A methionine sits in a threonine-rich loop at the edge of this binding site, beside a helical surface of small and nonpolar side chains bordered by acidic ones. The target is a Co-chaperone DjlA N-terminal domain-containing protein from Alphaproteobacteria, and the binder is an 89-residue minibinder that meets it mainly through helix 3. All structures and changes in binding described here are computed, with no measurement to confirm them.

Target sequence: MPSPVQDALIELMIVAASSDTTMTERELARIESLVGRLPVFEDFDMHRIAEVANACADKINGNGGFEEVVEAAIAAVPQKLQDTAYSLAVEVIASDLHTSQEELRFLEFMRDHLRLDRLTTAAIETAARARHRRLPDTLTQG

Starting binder, the first running best: MSEYELKIEQLRALERYARRLFEEYEEDEEVGEEDIEEMRELFEEIRRVARELIRLFEEGGDDEEKIKRLMNRLRKDLIKFKFKVRYRN

Structure prediction before any mutation:
């Protein structure tokens, strides 16, 4: 049985990855990994990811644009999961080696529409940055 | 114009990437002809939209409404294209 909350969370990850038109394989692999591992997706049928992606894409033309799709997805997320929604978007964007201006504007757009305090969003961003650091070149001798 | 130079190069890179993915998809023996044709239509749409965006940026980027519509169409096509490649159904 489909869950509109699970679909919305997946949609937010998809639009986060597509915000700069270069949606990378690393970002796609990250989305799949999160859906397959996190408790919020425990009973989600992984074969439905493509269905959710296609439905998301179809909304971009029919509903007056990218921002309206993002707003609708945020509205479908209950308050108690808004930190989860933001964390997922950040994780997908942070999985790429370089964050684009479009991706930064997307995260700002999410912050403007979510009801999260600044300490919460900053903590989420800081934790993601810490998880995705690379070793300096001088330490990768091997 | 250095203002739009990066965007133009990104769109050219996108077209090259999409062509490579389509060619690899087209040669996959486990993919049916109907799926190949659907991917071809998506690739051609991506190419057409990317080239029109490049032209608009080369002309100064003044038609902001058309650029926004084409960018949204490109996002739509890329989502469909990338997930079809990844989940080959």
């Amino acid at each position: 049985m489909p869950s509109p909350v699970q679909d919305a969370l997946i949609e937010l990850m998809i639009v986060a990855a597509s915000s700069d038109t270069t949606m990378t394989e690393r970002e796609l692999a990250r989305i799949e990994s999160l859906v397959g591992r996190l408790p919020v997706f425990e009973d989600f049928d992984m074969h439905r990811i493509a269905e959710v992606a296609n439905a998301c894409a179809d909304k971009i033309n029919g509903n007056g644009g990218f921002e309206e799709v993002v707003e609708a997805a945020i509205a479908a997320v209950p308050q108690k999961l808004q930190d989860t929604a933001y964390s997922l978007a950040v994780e997908v964007i942070a999985s790429d080696l370089h964050t684009s201006q479009e991706e930064l504007r997307f995260l700002e757009f999410m912050r403007d529409h979510l009801r999260l305090d600044r300490l919460t969003t900053a903590a989420i961003e800081t934790a993601a940055r810490a998880r995705h650091r690379r070793l300096p070149d001088t330490l990768t001798q091997g | 114009m250095s203002e739009y130079e990066l965007k133009i190069e990104q769109l050219r890179a996108l077209e090259r990437y999409a062509r490579r993915l389509f060619e690899e998809y087209e040669e996959d023996e486990e993919v049916g002809e109907e799926d190949i044709e659907e991917m071809r239509e998506l690739f051609e749409e991506i190419r057409r939209v990317a080239r029109e965006l490049i032209r608009l940026f080369e002309e100064g980027g003044d038609d902001e409404e058309k650029i926004k519509r084409l960018m949204n169409r490109l996002r739509k096509d890329l989502i469909k294209f990338k997930f079809k490649v990844r989940y080959r159904n």

## Design 1: positions 17 and 80

Binder Tyr17, on helix 1, hydrogen-bonds to target Glu25, while binder Lys80 rests on target Ala57 and forms a salt bridge with Asp58. What does Tyr17→Lys + Lys80→Ile do?

Result: Predicted affinity falls. Lys17 finds no lasting partner, and Ile80 keeps Ala57 but cannot pair with Asp58. Either lost polar link could be responsible.

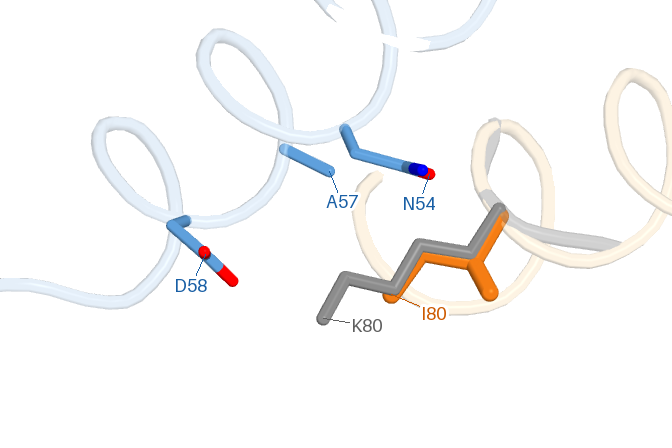
Lys80→Ile near target Asn54, Ala57 and Asp58, with the old side chain gray, the new one orange and target residues blue. The close-ups each come from a single predicted structure, whose polar contacts are dashed; the text counts only contacts that most of the models share.

## Design 2: position 76

Binder Lys76 lies against target Ala57 and Asn61. How does Lys76→Trp fare?

Result: The design ranks far lower. No reliable binding pose emerges, so its contacts are uncertain. The rigid indole may be too bulky for this spot.

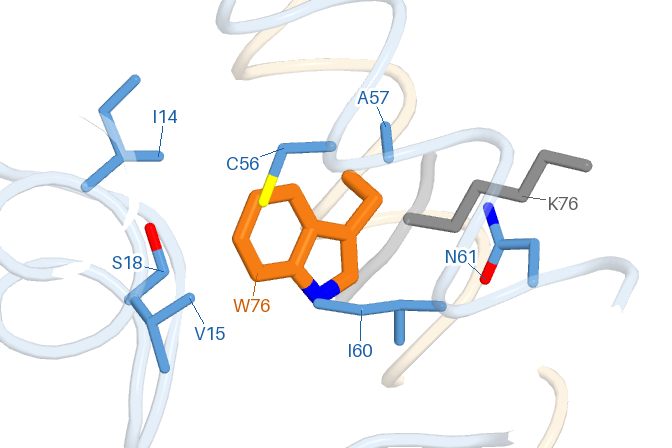
Lys76→Trp near target Ala57, Ile60 and Asn61.

## Design 3: position 76 again

What about Lys76→Ala, at the same contact with target Ala57 and Asn61?

Result: The modelled interface improves, and this becomes the running best. Ala76 touches both residues with only a methyl group. A small, helix-friendly side chain probably suits the close approach of the helices.

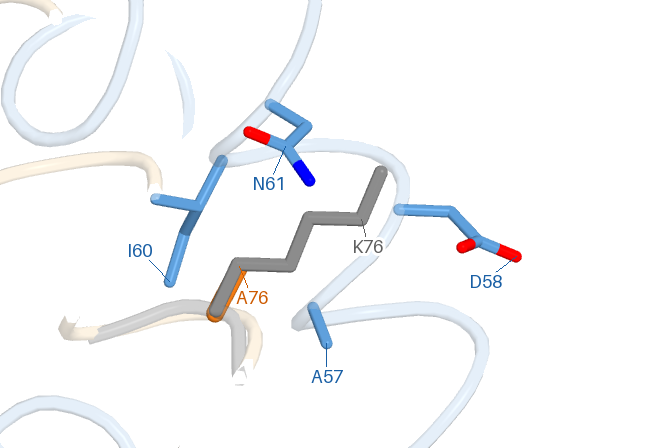
Lys76→Ala near target Ala57, Ile60 and Asn61.

## Design 4: position 86

Binder Arg86 forms salt bridges with target Glu25 and Glu32 and leans on Leu28. What follows from Arg86→Tyr?

Result: The ranking is about level, so Arg86 stays. Tyr86 covers target Leu28 and Ala29 and hydrogen-bonds to Glu32, which may offset the lost salt bridges, including binder Lys82's with Glu25.

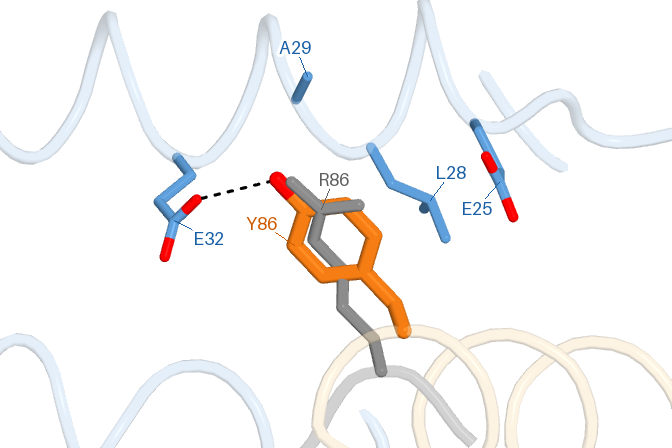
Arg86→Tyr near target Glu25, Leu28, Ala29 and Glu32.

## Design 5: position 78

Binder Leu78 touches Thr21 in the target's loop. Does Leu78→Phe matter?

Result: Predicted affinity barely moves, and the running best stands. The ring meets target Thr22 instead, while binder Ile79 and Lys82 lose touch with Met23, apparently an even trade.

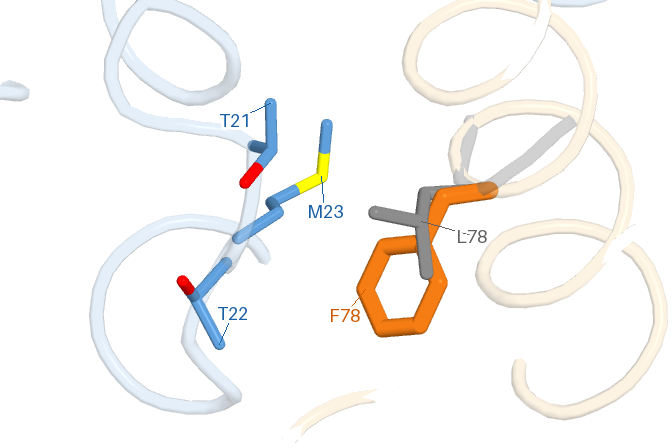
Leu78→Phe near target Thr21, Thr22 and Met23.

## Design 6: positions 83 and 86

Binder Phe83 nestles among target Ile14, Met23, Leu28, Ile49 and Ala53, and Arg86 pairs with Glu25 and Glu32. What happens with Phe83→Leu + Arg86→Val?

Result: The modelled interface deteriorates. Leu83 reaches only target Ala53 and Asn54, and Val86 only Leu28. An emptier pocket and missing salt bridges may both contribute.

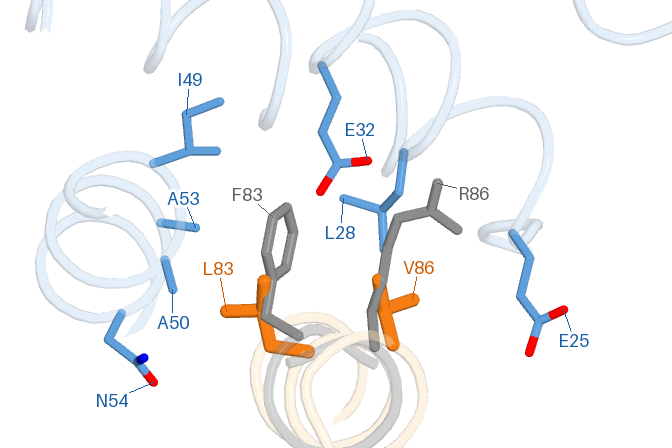
Phe83→Leu + Arg86→Val near target Leu28, Glu32, Ala53 and Asn54.

## Design 7: positions 79 and 86

Binder Ile79 contacts target Ile14, Ser18, Met23, Ala53 and Ala57, while Arg86 spans Glu25, Leu28 and Glu32. Where does Ile79→Val + Arg86→Lys rank?

Result: It ranks lower. The shorter Val79 loses target Ser18 and Met23, and Lys86 retains only the Glu32 salt bridge. Both mutations preserve chemical character, so shape and reach probably matter, though their effects cannot be separated.

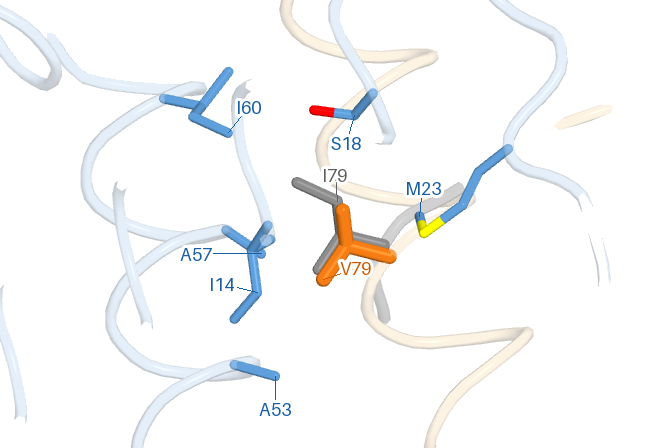
Ile79→Val near target Ile14, Ser18, Met23, Ala53 and Ala57.

## Design 8: positions 72 and 78

Binder Asn72 rests on target Ile60, and Leu78 on Thr21. What does Asn72→Asp + Leu78→Phe bring?

Result: Predicted affinity rises, and both mutations enter the running best. Asp72 keeps target Ile60, touches Phe66 and hydrogen-bonds to its backbone. Phe78 and binder Tyr17 meet target Thr22, while binder Leu74 and Arg75 meet Thr21.

Since Leu78→Phe alone changed little, Asp72 likely makes the difference, at least alongside Phe78. A carboxylate is a good acceptor for a backbone NH.

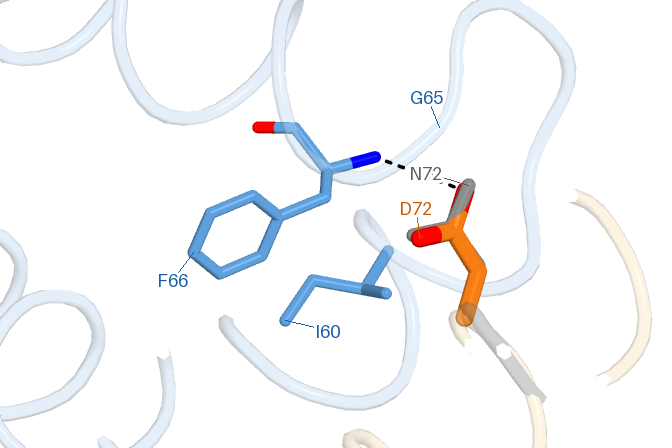
Asn72→Asp near target Ile60, Gly65 and Phe66.

## Design 9: position 86

Binder Arg86 now lies along target Leu28 and forms a salt bridge with Glu32. What is the effect of Arg86→Ile?

Result: Predicted affinity falls. Ile86 keeps Leu28 but offers Glu32 no partner, suggesting that nonpolar contact alone is insufficient here.

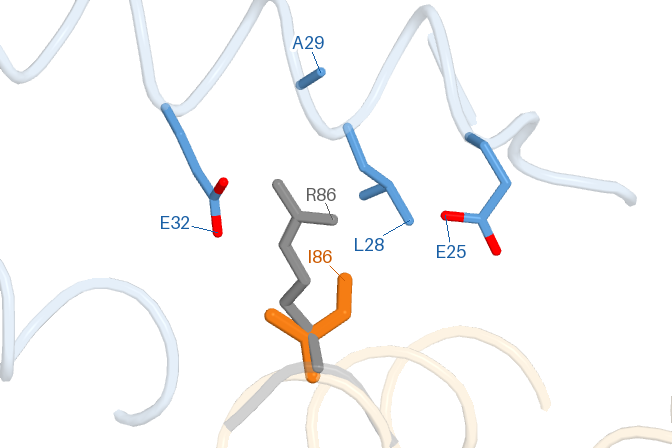
Arg86→Ile near target Leu28 and Glu32.

## Design 10: position 83

Binder Phe83 occupies the pocket lined by target Ile14, Met23, Leu28, Ile49 and Ala53. How does the site respond to Phe83→Arg?

Result: The modelled interface deteriorates sharply. Arg83 lies against target Ala50 and Asn54 instead. Burying a charge is costly, which probably explains why the pocket is left unfilled.

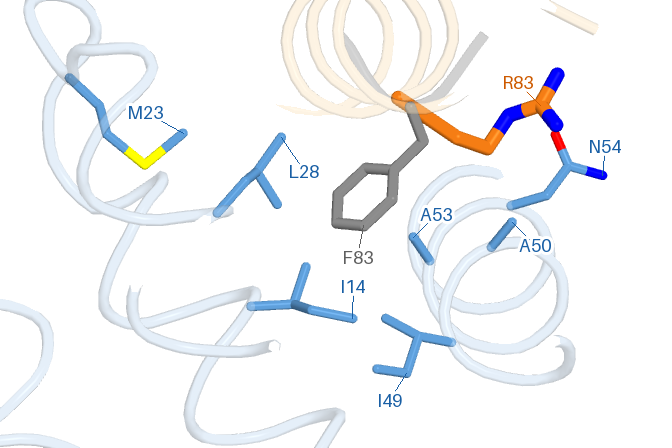
Phe83→Arg near target Ile14, Met23, Leu28, Ala50 and Asn54.

## Design 11: positions 72 and 79

Binder Asp72 engages target Ile60 and Phe66, and Ile79 sits on Ile14, Ser18, Ala53 and Ala57. What comes of Asp72→Trp + Ile79→Tyr?

Result: This pair ranks far lower. Trp72 adds target Val15 and Ser18 but loses the Phe66 backbone bond. Tyr79 reaches Met23 and Cys56 and bonds to the Ala57 backbone. Either ring may displace the binder, whose Tyr17 and Leu74 leave the target's loop.

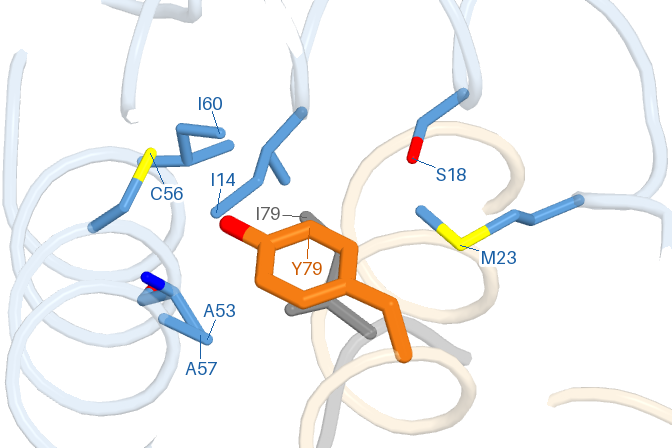
Ile79→Tyr near target Ile14, Met23, Cys56 and Ala57.

## Design 12: position 86 revisited

With Asp72 and Phe78 in the binder, Arg86 contacts target Leu28 and Glu32. How does Arg86→Tyr compare now?

Result: Predicted affinity holds about steady, and Arg86 remains. Tyr86 touches both residues and hydrogen-bonds to Glu32. Its ring and hydroxyl seem to supply the nonpolar and polar pairing that isoleucine lacked.

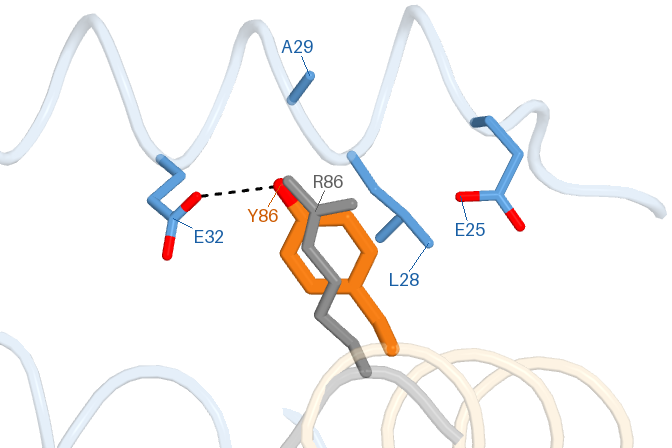
Arg86→Tyr near target Leu28, Ala29 and Glu32.

## Design 13: position 23

Binder Glu23, on helix 1, has no persistent contact with the target. What does the charge reversal Glu23→Arg do?

Result: The ranking hardly shifts, and the mutation is not kept. Arg23 also stays clear of the target, probably too distant for its charge to matter.

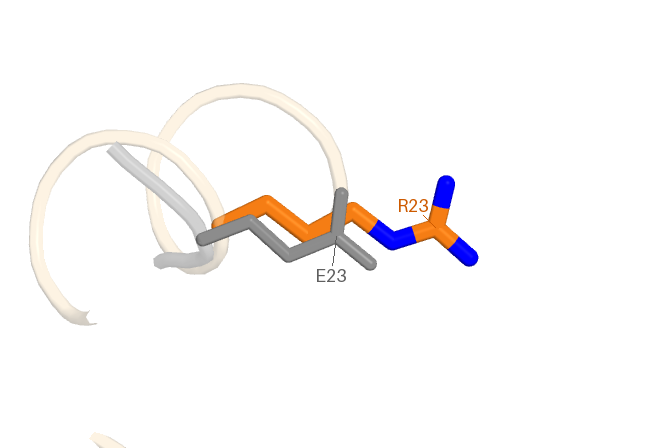
Glu23→Arg, with no target residue close enough to be drawn.

## Design 14: positions 73 and 78

Binder Arg73 only grazes target Asn61, and Phe78 rests on Thr22. What happens with Arg73→Asn + Phe78→Glu?

Result: Predicted affinity falls steeply. Asn73 still just brushes Asn61, while Glu78 hydrogen-bonds to the backbone of target Thr22 and Met23. Binder Tyr17 and Leu74 leave that loop, and binder Lys7 loses its salt bridge with target Glu102. The new bonds may not repay the cost of stripping water from a carboxylate, but neither mutation is tested alone.

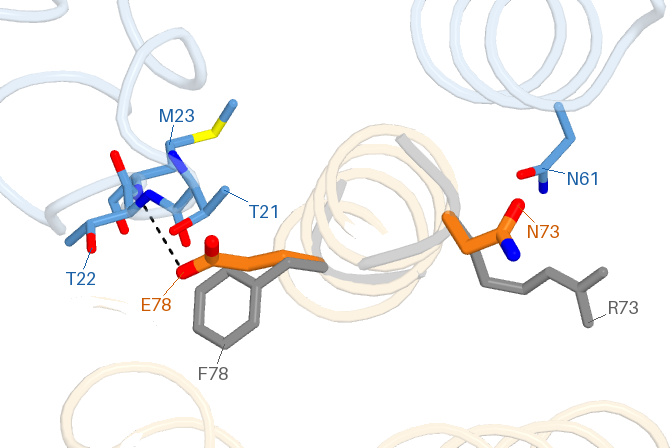
Arg73→Asn + Phe78→Glu near target Thr22, Met23 and Asn61.

## Design 15: positions 64 and 86

Binder Glu64, on helix 3, makes no lasting target contact, while Arg86 meets target Leu28 and Glu32. Where does Glu64→Pro + Arg86→Tyr land?

Result: The modelled interface is about as good as before, and the running best stays. Tyr86 again covers Leu28 and bonds to Glu32. Pro64 remains off the interface and appears to add little.

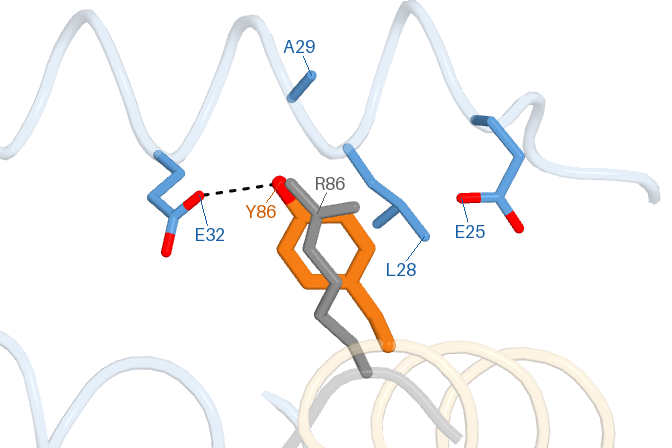
Arg86→Tyr near target Glu25, Leu28, Ala29 and Glu32.

## Design 16: position 75

Binder Arg75 hydrogen-bonds to the backbone of target Ser18 and Ser19 and touches Thr21 and Phe66. How does Arg75→Phe fare?

Result: The design ranks far lower. Phe75 contacts target Val15, Ser18, Ser19, Ile60 and Phe66, but cannot donate hydrogen bonds. Binder Tyr17, Met71 and Leu74 lose the threonine loop, suggesting that arginine anchors this region.

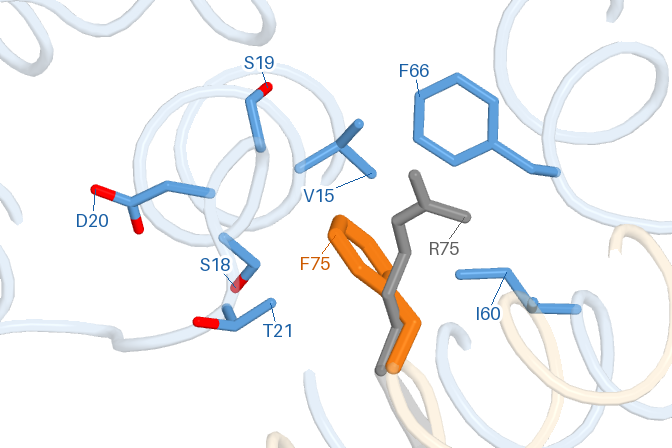
Arg75→Phe near target Val15, Ser18, Ser19, Ile60 and Phe66.

## The overall best

Design 8, carrying Asn72→Asp + Lys76→Ala + Leu78→Phe, ranks far higher than the start, and its interface is predicted with confidence.

Final binder: MSEYELKIEQLRALERYARRLFEEYEEDEEVGEEDIEEMRELFEEIRRVARELIRLFEEGGDDEEKIKRLMDRLRADFIKFKFKVRYRN

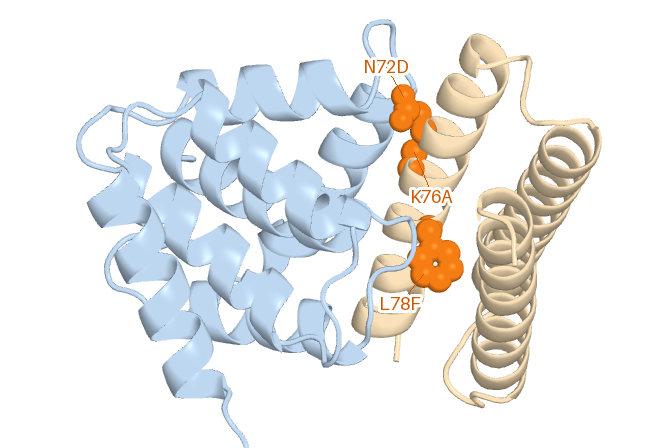
The final complex, with the target pale blue, the binder pale orange and side chains that differ from the start as orange spheres.

## What the target wants

The predictions favor a nonpolar core on binder helix 3: phenylalanine at 83 in the pocket formed by target Ile14, Met23, Leu28 and Ile49, and alanine at 76 against Ala57. Isoleucine at 79 also appears to fit, although it was only changed in pairs. At 78, leucine and phenylalanine both suit the threonine loop.

Around that core, they favor polar anchors: binder Arg75 for the Ser18 and Ser19 backbone, Asp72 for the Phe66 backbone, and arginine or tyrosine at 86 to cover Leu28 while bonding to Glu32. Binder Lys80 and Lys82 complement target Asp58 and Glu25, though neither was tested alone.

They argue against tryptophan's bulk at 76, a charge at 83 and purely nonpolar replacements at 75 or 86. Paired mutations also cast doubt on large rings at 72 or 79 and an acid at 78.